The target is a thioesterase from a Leptospiraceae bacterium.

Target sequence: MIYYPVEVRFQDLDAFGHVNNAIFLTYCEQARVRYYDSLFPLKSALDFPFLLVHAELDYKKPVTILDQVEVGIGVGRIGGASWDFHYEVRNQKDGFIHCSARTVQAYWDHEKQSTAPIRADLRSALEKGIFKGK

Starting antibody Fv, with VH and VL each numbered sequentially: VH: QVQLVQSGAEVKKPGSSVKVSCKASGGTSNDDFSSWVRQAPGQGLEWMGRIGTDSGNTNYAQKFQGRVTITADKSTSTAYMELSSLRSEDTAVYYCARDRITYLSGYLFFFMDVWGQGTAVTVSS VL: DIQMTQSPSSLSASVGDRVTITCRASQSILNYLSWYQQKPGKAPKLLIYAASRLQSGVPSRFSGSGSGTDFTLTITSLQPEDFATYYCQQTLEIPLTFGQGTKVEIK

Predicted structure:
Amino acid sequence: MIYYPVEVRFQDLDAFGHVNNAIFLTYCEQARVRYYDSLFPLKSALDFPFLLVHAELDYKKPVTILDQVEVGIGVGRIGGASWDFHYEVRNQKDGFIHCSARTVQAYWDHEKQSTAPIRADLRSALEKGIFKGK
Amino acid sequence: QVQLVQSGAEVKKPGSSVKVSCKASGGTSNDDFSSWVRQAPGQGLEWMGRIGTDSGNTNYAQKFQGRVTITADKSTSTAYMELSSLRSEDTAVYYCARDRITYLSGYLFFFMDVWGQGTAVTVSS
Amino acid sequence: DIQMTQSPSSLSASVGDRVTITCRASQSILNYLSWYQQKPGKAPKLLIYAASRLQSGVPSRFSGSGSGTDFTLTITSLQPEDFATYYCQQTLEIPLTFGQGTKVEIK
């Protein structure tokens, strides 16, 4: 997996001082953009071809403002027009997993406004990024 | 709260270079990009370029291509903008900004939510 | 490059007035537009992103509307602290161009 630091903000917290469960999807979303930009630098907002179609999260331990966390992202199954990402939101100090997640992305052609087969260069990059754990 | 603190004002001669620093403090900077914008005296805002804070990938406005270099040092949370071959028309205030990314209804949006205080650069003989 | 044209270049208004500033893109930018406020000697401050989304901490008297090529920033019941210069910016594609600015002055 590739790990990206996460900024925990006051606005991320619920009344108990814990990161709201829905905000973990935002951390995964940020990781997807960072992953894509590292491979294919974005020049336009429409260059980002990921359409999220499914998400699953397992919440293991709350995150607070005092935690230093990072999100790991790795590639799972790759289909013709869609693929899986797997995520771990982990504590930077001890590696404890606060949240694990899986998303399914479809390749989106912004010009055609439709799904399409995964672009060949993206498919090659995804195949190199396959996460073998779990 | 994240704050961006820039290096101090500079006076430069034509043909020289300037390097402006922009240090993030008061939190972890997990922004996707660091952008640079300048403003000549009495004029509007002009976007110069940006750097992806993790990737190191840069994008420059064509006007500055070949003269501007934007870099980042993750270990110090500091971005730098260097402008070479300075001319009198490069006299301006130079800003750094945190360029953030969000999704709204599945669409990717960029916005500059935190700005540095600005660095005045004067180019004169 | 996408050109952004603001109108008017300047305006005079009184406290309590409704102020409208327009921004036009040279091609469709969907809703990829931000609005900034800048006071003399200060850095710009983000007001609105995605054409109509109010940034956290910005007073609700500010609102944005439009899509495609034509966009509007509205200030309802202008306050003394709102006398400033306002900039639009397209955020669809690099270079992330700004409009030339609109100065809002006390009447």

The structures and binding effects described here are all computed, and none has been measured by experiment.

## Trial 1: VH position 100

What happens on swapping VH Arg100 to Gln, in CDR-H3? Predicted binding is about the same. The arginine sits near the target's Arg9, placing two positive charges close together, whereas the neutral glutamine hydrogen-bonds to that residue. This looks like a better chemical match, yet it brings no clear gain, and the starting design remains the baseline.

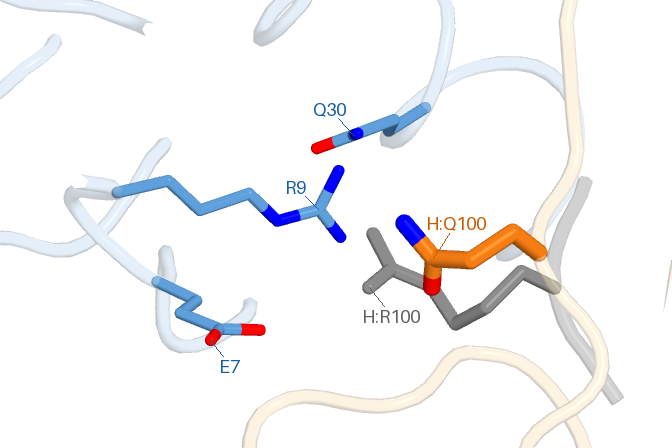
VH Arg100 to Gln near target Glu7, Arg9 and Gln30, with the old side chain in gray, the new one in orange and target residues in blue, as in all the close-ups. Only one of the repeated predictions is pictured each time, with dashes for its possible hydrogen bonds; a bond that most other predictions lack is treated as absent in the text.

## Trial 2: VH position 102

How does the design respond to VH Thr102 to Lys? The swap is predicted to be tolerated, with no advantage. Neither side chain makes a lasting contact with the target. Although this position lies in CDR-H3, the added length and positive charge seem to find no partner, and the baseline is unchanged.

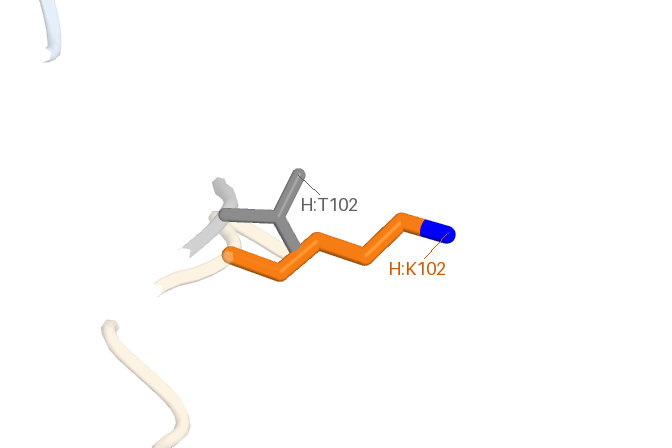
VH Thr102 to Lys, with no target residue near enough to show.

## Trial 3: VL positions 30 and 93

What do VL Leu30 to Ile and VL Glu93 to Ser do together? The pair comes out level with the baseline in the prediction. In CDR-L1, leucine rests against the target's Leu46, which isoleucine only grazes. In CDR-L3, serine lies against target Ser44 just as glutamate does, suggesting that this contact needs no negative charge. Neither swap is kept.

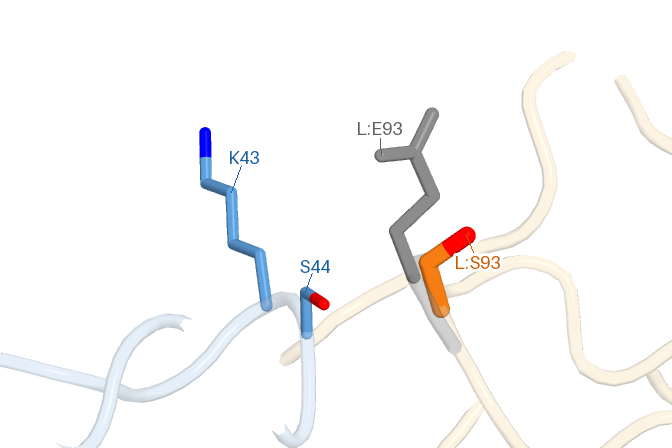
VL Glu93 to Ser beside target Lys43 and Ser44.

## Trial 4: VH positions 50 and 54

How do VH Arg50 to Gln and VH Asp54 to Trp fare, both in CDR-H2? Expected affinity hardly moves. Arg50 hydrogen-bonds to the backbone of target Leu42, while the shorter glutamine has no regular partner. Tryptophan retains the aspartate's packing against target Tyr4 and Arg34 but gives up its salt bridge to Arg34.

The broad ring may compensate for the lost polar contacts, or those contacts may contribute little; a paired swap cannot settle which. The baseline stands.

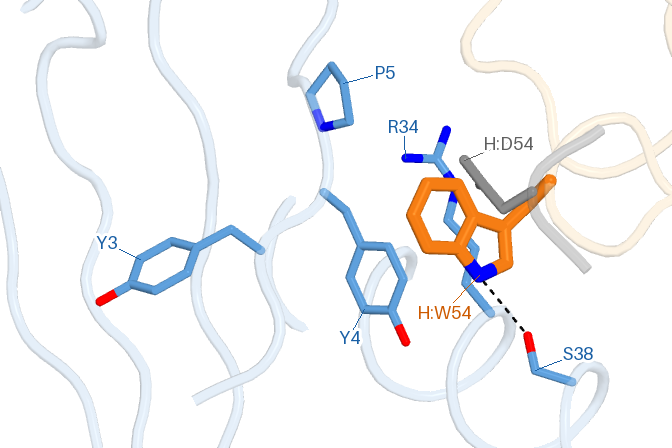
VH Asp54 to Trp among target Tyr3, Tyr4, Pro5, Arg34 and Ser38.

## Trial 5: VL position 30

What is the effect of VL Leu30 to Tyr? By the model, the design is about as likely to bind as before. The ring takes over the leucine's contact with target Leu46, a helix residue. Either side chain offers it a nonpolar surface, and the extra size apparently adds little, so leucine stays.

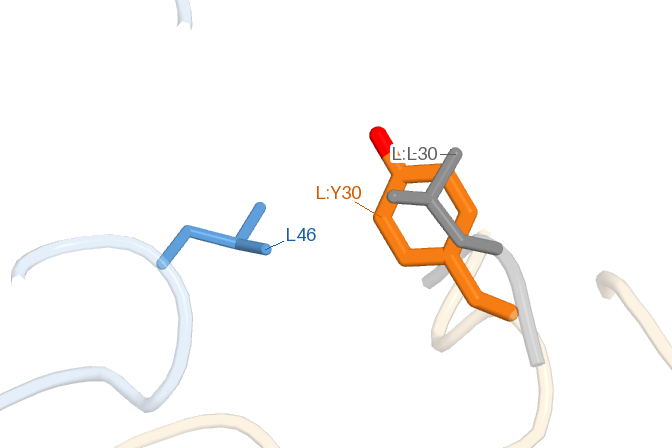
VL Leu30 to Tyr next to target Leu46.

## Trial 6: VH position 110

What follows from VH Phe110 to Lys, in CDR-H3? This swap is predicted to be damaging. The phenylalanine lies against target Ala45, and with lysine the complex has no reliable predicted arrangement, so the new contacts cannot be read. A charged side chain is plausibly a poor neighbor for alanine's methyl group, and the ring may also help support the antibody's own loop. Phe110 is retained.

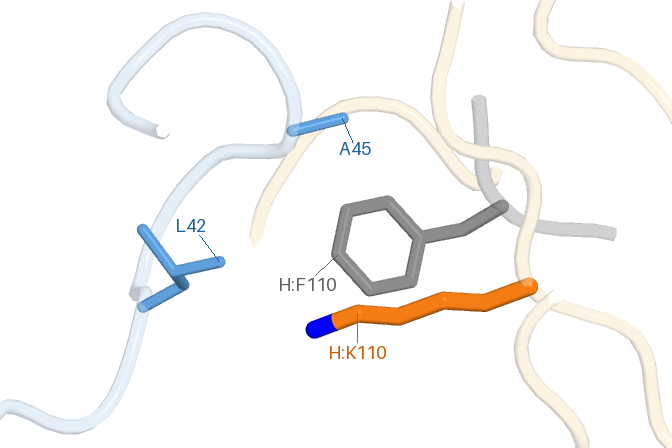
VH Phe110 to Lys near target Leu42 and Ala45.

## Trial 7: VH position 100 and VL position 94

Where do VH Arg100 to Asn and VL Ile94 to Asp leave the design? Predicted binding is essentially unchanged. Asparagine removes the positive charge near target Arg9 but only brushes Arg9 and Gln30. In CDR-L3, aspartate keeps both the isoleucine's packing against target Lys43 and its backbone-to-backbone hydrogen bond with that residue, a bond that needs no particular side chain.

Elsewhere, VH Asp32, Phe33 and Asn59 settle against target Arg34, Val33 and Lys43, respectively, while VH Arg50 loses its bond to target Leu42 and VL Leu30 leaves target Leu46. The swaps are not carried forward.

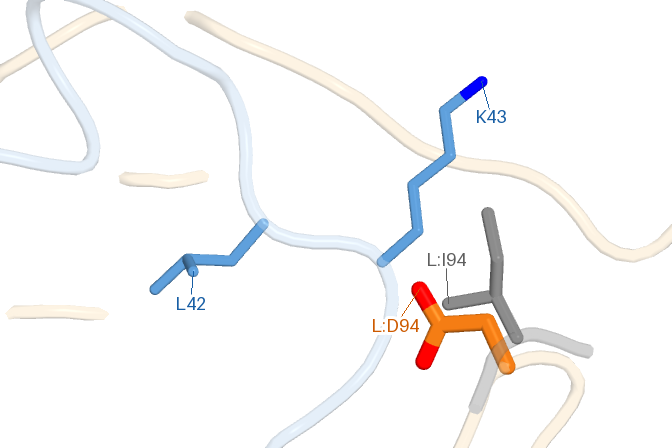
VL Ile94 to Asp beside target Leu42 and Lys43.

## Trial 8: VH position 102

What does VH Thr102 to Ala do? It is predicted to be tolerated, though no better than the baseline. Like threonine and lysine, alanine has no persistent contact with the target, so this side chain appears to matter little. A hydrogen bond appears between VL Ser56 and target Gln11 without evident benefit, and threonine stays.

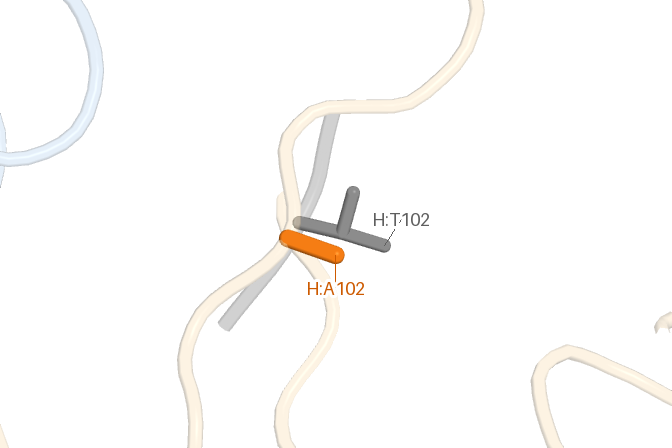
VH Thr102 to Ala, with no target residue within drawing range.

## Trial 9: VH position 59 and VL position 32

What comes of combining VH Asn59 to Lys with VL Tyr32 to Thr? The pair comes out behind in the prediction. In the baseline, Asn59 of CDR-H2 just skims target Leu42 and Lys43, while Tyr32 of CDR-L1 covers target Ala45 and Leu46. The variant cannot be placed on the target with confidence.

Threonine may be too small to cover that nonpolar patch, and the new lysine may be repelled by target Lys43. Either could be responsible, and both swaps are dropped.

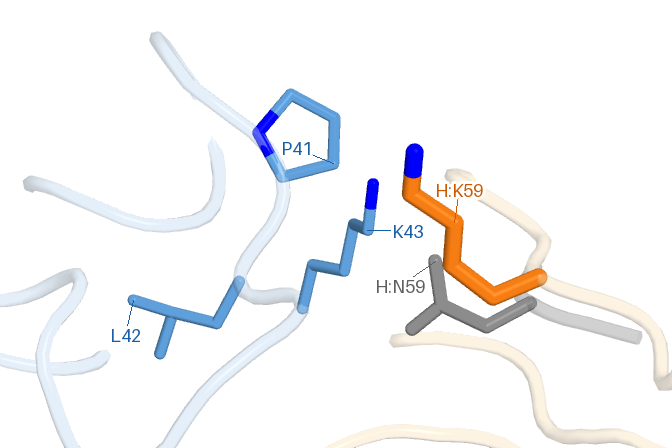
VH Asn59 to Lys near target Pro41, Leu42 and Lys43.

## Trial 10: VH position 30

How does VH Asn30 to Tyr, in CDR-H1, affect the design? Expected affinity stays much as it was. The asparagine lies against target Pro5 and Val6, hydrogen-bonds to the Val6 backbone, and uses its own backbone to bond with target Arg34. Tyrosine holds none of these contacts, and VL Leu30 also slips off target Leu46.

The backbone of VH Asp31 picks up a bond to Arg34, which may partly explain why the losses cost so little. The baseline is still the starting design.

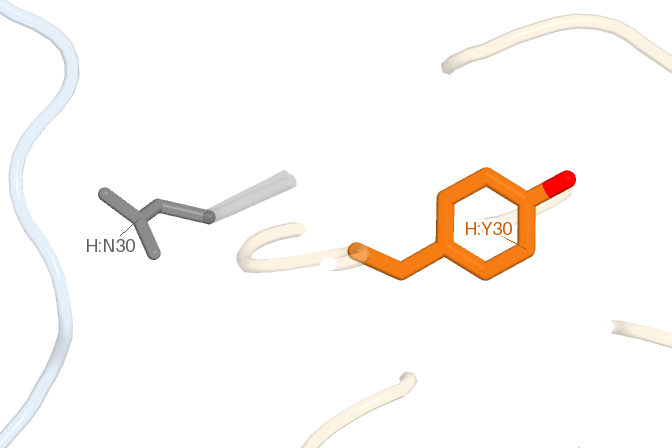
VH Asn30 to Tyr, with the old binder overlaid on the new pose and no target residue close enough to draw.

## Trial 11: VH position 103

What happens with VH Tyr103 to Phe, in CDR-H3? Predicted binding is much stronger. Both rings sit against target Glu29 and Val33, on a helix, and Phe48, in a loop. Nearby, VH Ile101 gains packing against target Gln30, while VL Leu30 loses touch with target Leu46.

The swap removes only a hydroxyl group, and the ring's unchanged partners do not explain so large an effect. One inference is that the hydroxyl is costly to bury without a hydrogen-bond partner, so a wholly nonpolar ring fits better. The Phe103 design becomes the baseline.

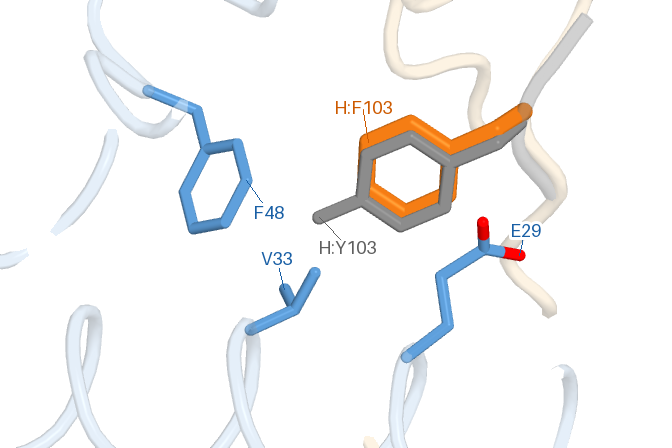
VH Tyr103 to Phe among target Glu29, Val33 and Phe48.

## Trial 12: VH position 50

What is the result of VH Arg50 to Gly? The swap is expected to reduce affinity. Glycine cannot supply the arginine's hydrogen bond to the target Leu42 backbone. VH Ser55 also loses its bond to target Asp37, although VL Leu30 returns to target Leu46.

The Leu42 bond also disappears in trials 4 and 7 with no overall penalty, so its loss is an incomplete explanation. Removing the entire side chain may leave a gap or loosen CDR-H2. Arg50 stays.

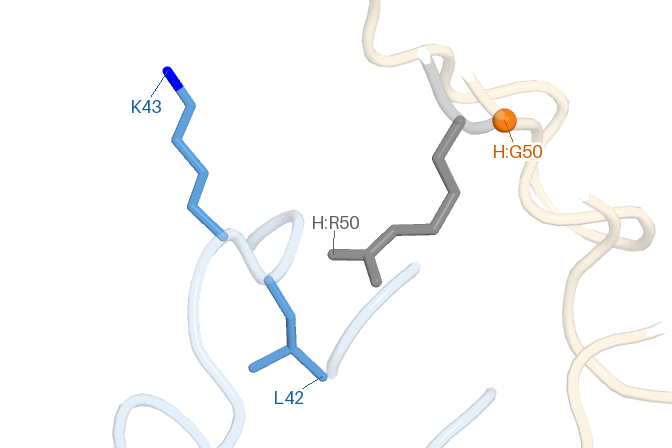
VH Arg50 to Gly near target Leu42 and Lys43.

## Trial 13: VH position 100

How does VH Arg100 to Tyr compare with the baseline? The two finish about even in the prediction. In this baseline, arginine forms a salt bridge with target Glu7 while still sitting near the like charge of Arg9. Tyrosine gives up the bridge, lies against Arg9, and hydrogen-bonds to both Arg9 and target Gln30.

The VH Ile101 backbone also bonds to Gln30 and VL Leu30 regains target Leu46, but VH Phe110 leaves target Ala45. Gains and losses seem to cancel, and the baseline holds.

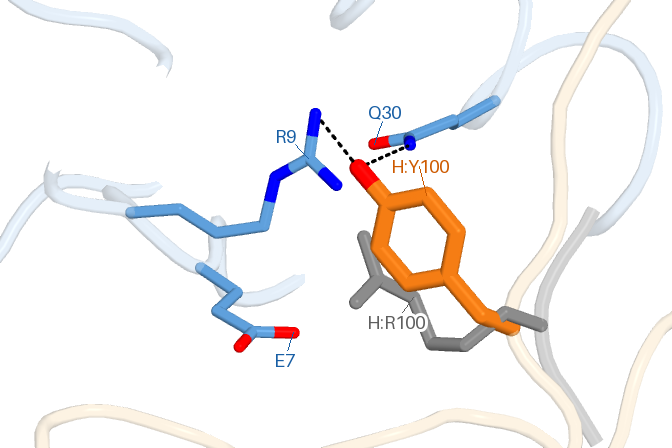
VH Arg100 to Tyr beside target Glu7, Arg9 and Gln30.

## Trial 14: VH positions 32 and 100

What if VH Asp32 to Pro accompanies VH Arg100 to Tyr? Together they are predicted to be advantageous. In CDR-H1, proline packs against target Arg34 in place of the aspartate's salt bridge. Tyr100 again engages target Arg9 and Gln30, and the VH Ile101 backbone again bonds to Gln30. VH Phe33 and Ser55 gain packing against target Val33 and Asp37, respectively, while VH Asn57 leaves target Pro41 and VH Phe110 leaves target Ala45.

Because Tyr100 alone makes little difference, the gain appears to need proline, whose rigid ring may steady CDR-H1 against the target helix. Proline is not tested alone, so it may depend on the tyrosine. Both swaps enter the baseline.

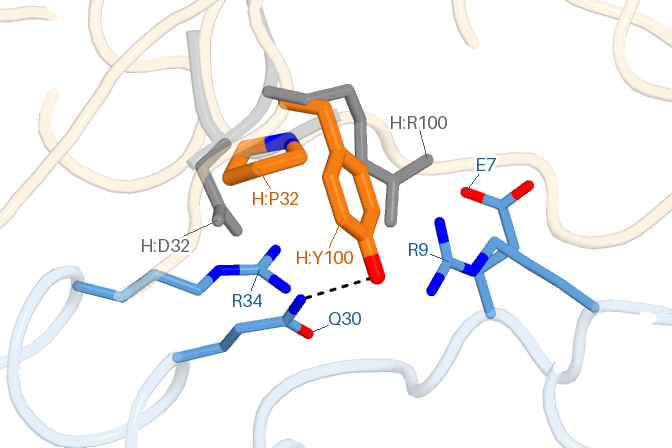
VH Asp32 to Pro and VH Arg100 to Tyr with target Glu7, Arg9, Gln30 and Arg34.

## Trial 15: VH position 52

What does VH Gly52 to Asn, in CDR-H2, bring? The design is more likely to bind, by the model. Glycine scarcely reaches target Asp37, whereas asparagine hydrogen-bonds to both Asp37 and Ser38. Its short amide can donate and accept hydrogen bonds, which probably suits this polar stretch of helix.

VH Asn30 also gains packing against target Val6 and Glu7 and a bond to the Val6 backbone. Meanwhile, VH Ser55 lets go of Asp37, and VH Arg50 loses its bond to target Leu42. Asn52 joins the baseline.

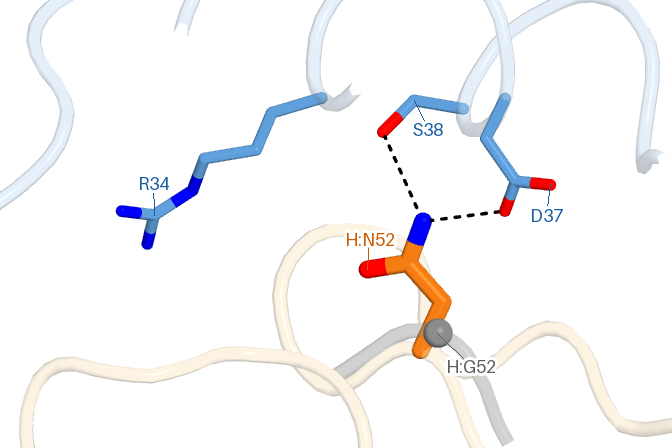
VH Gly52 to Asn beside target Arg34, Asp37 and Ser38.

## What the target favors

The best design overall carries four VH swaps: Asp32 to Pro, Gly52 to Asn, Arg100 to Tyr and Tyr103 to Phe. Its interface is modelled with confidence, and its predicted binding is far stronger than that of the starting design.

Final sequence: VH: QVQLVQSGAEVKKPGSSVKVSCKASGGTSNDPFSSWVRQAPGQGLEWMGRINTDSGNTNYAQKFQGRVTITADKSTSTAYMELSSLRSEDTAVYYCARDYITFLSGYLFFFMDVWGQGTAVTVSS VL: DIQMTQSPSSLSASVGDRVTITCRASQSILNYLSWYQQKPGKAPKLLIYAASRLQSGVPSRFSGSGSGTDFTLTITSLQPEDFATYYCQQTLEIPLTFGQGTKVEIK

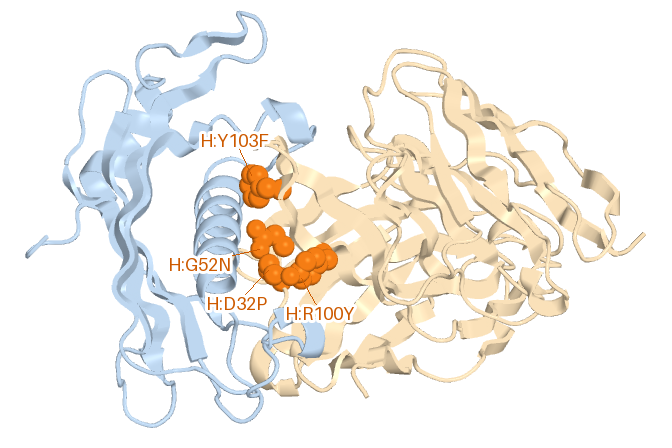
The final complex, with the target in pale blue, the binder in pale orange and the side chains that differ from the start as orange spheres.

Above all, the predictions favor nonpolar cover for target Val33 and Phe48, with phenylalanine preferred to tyrosine at VH 103 and VH Ile101 and Leu108 packed nearby. Along the same target helix, they favor a small amide at VH 52 for Asp37 and Ser38. They also favor proline at VH 32 against target Arg34 when paired with tyrosine at VH 100 for target Arg9 and Gln30. Salt bridges remain from VH Asp54 to target Arg34 and from VH Arg98 to target Glu7.

On the VL side, Leu92 and Ile94 hold the target's Lys43 to Ala45 stretch through backbone hydrogen bonds, and Tyr32 covers target Ala45 and Leu46. The swaps tried at VL 30, 93 and 94 and at VH 30 and 102 leave predicted binding about the same.

The predictions argue against lysine at VH 110, glycine at VH 50, and lysine at VH 59 combined with threonine at VL 32. They give no clear reward for simply removing the positive charge at VH 100.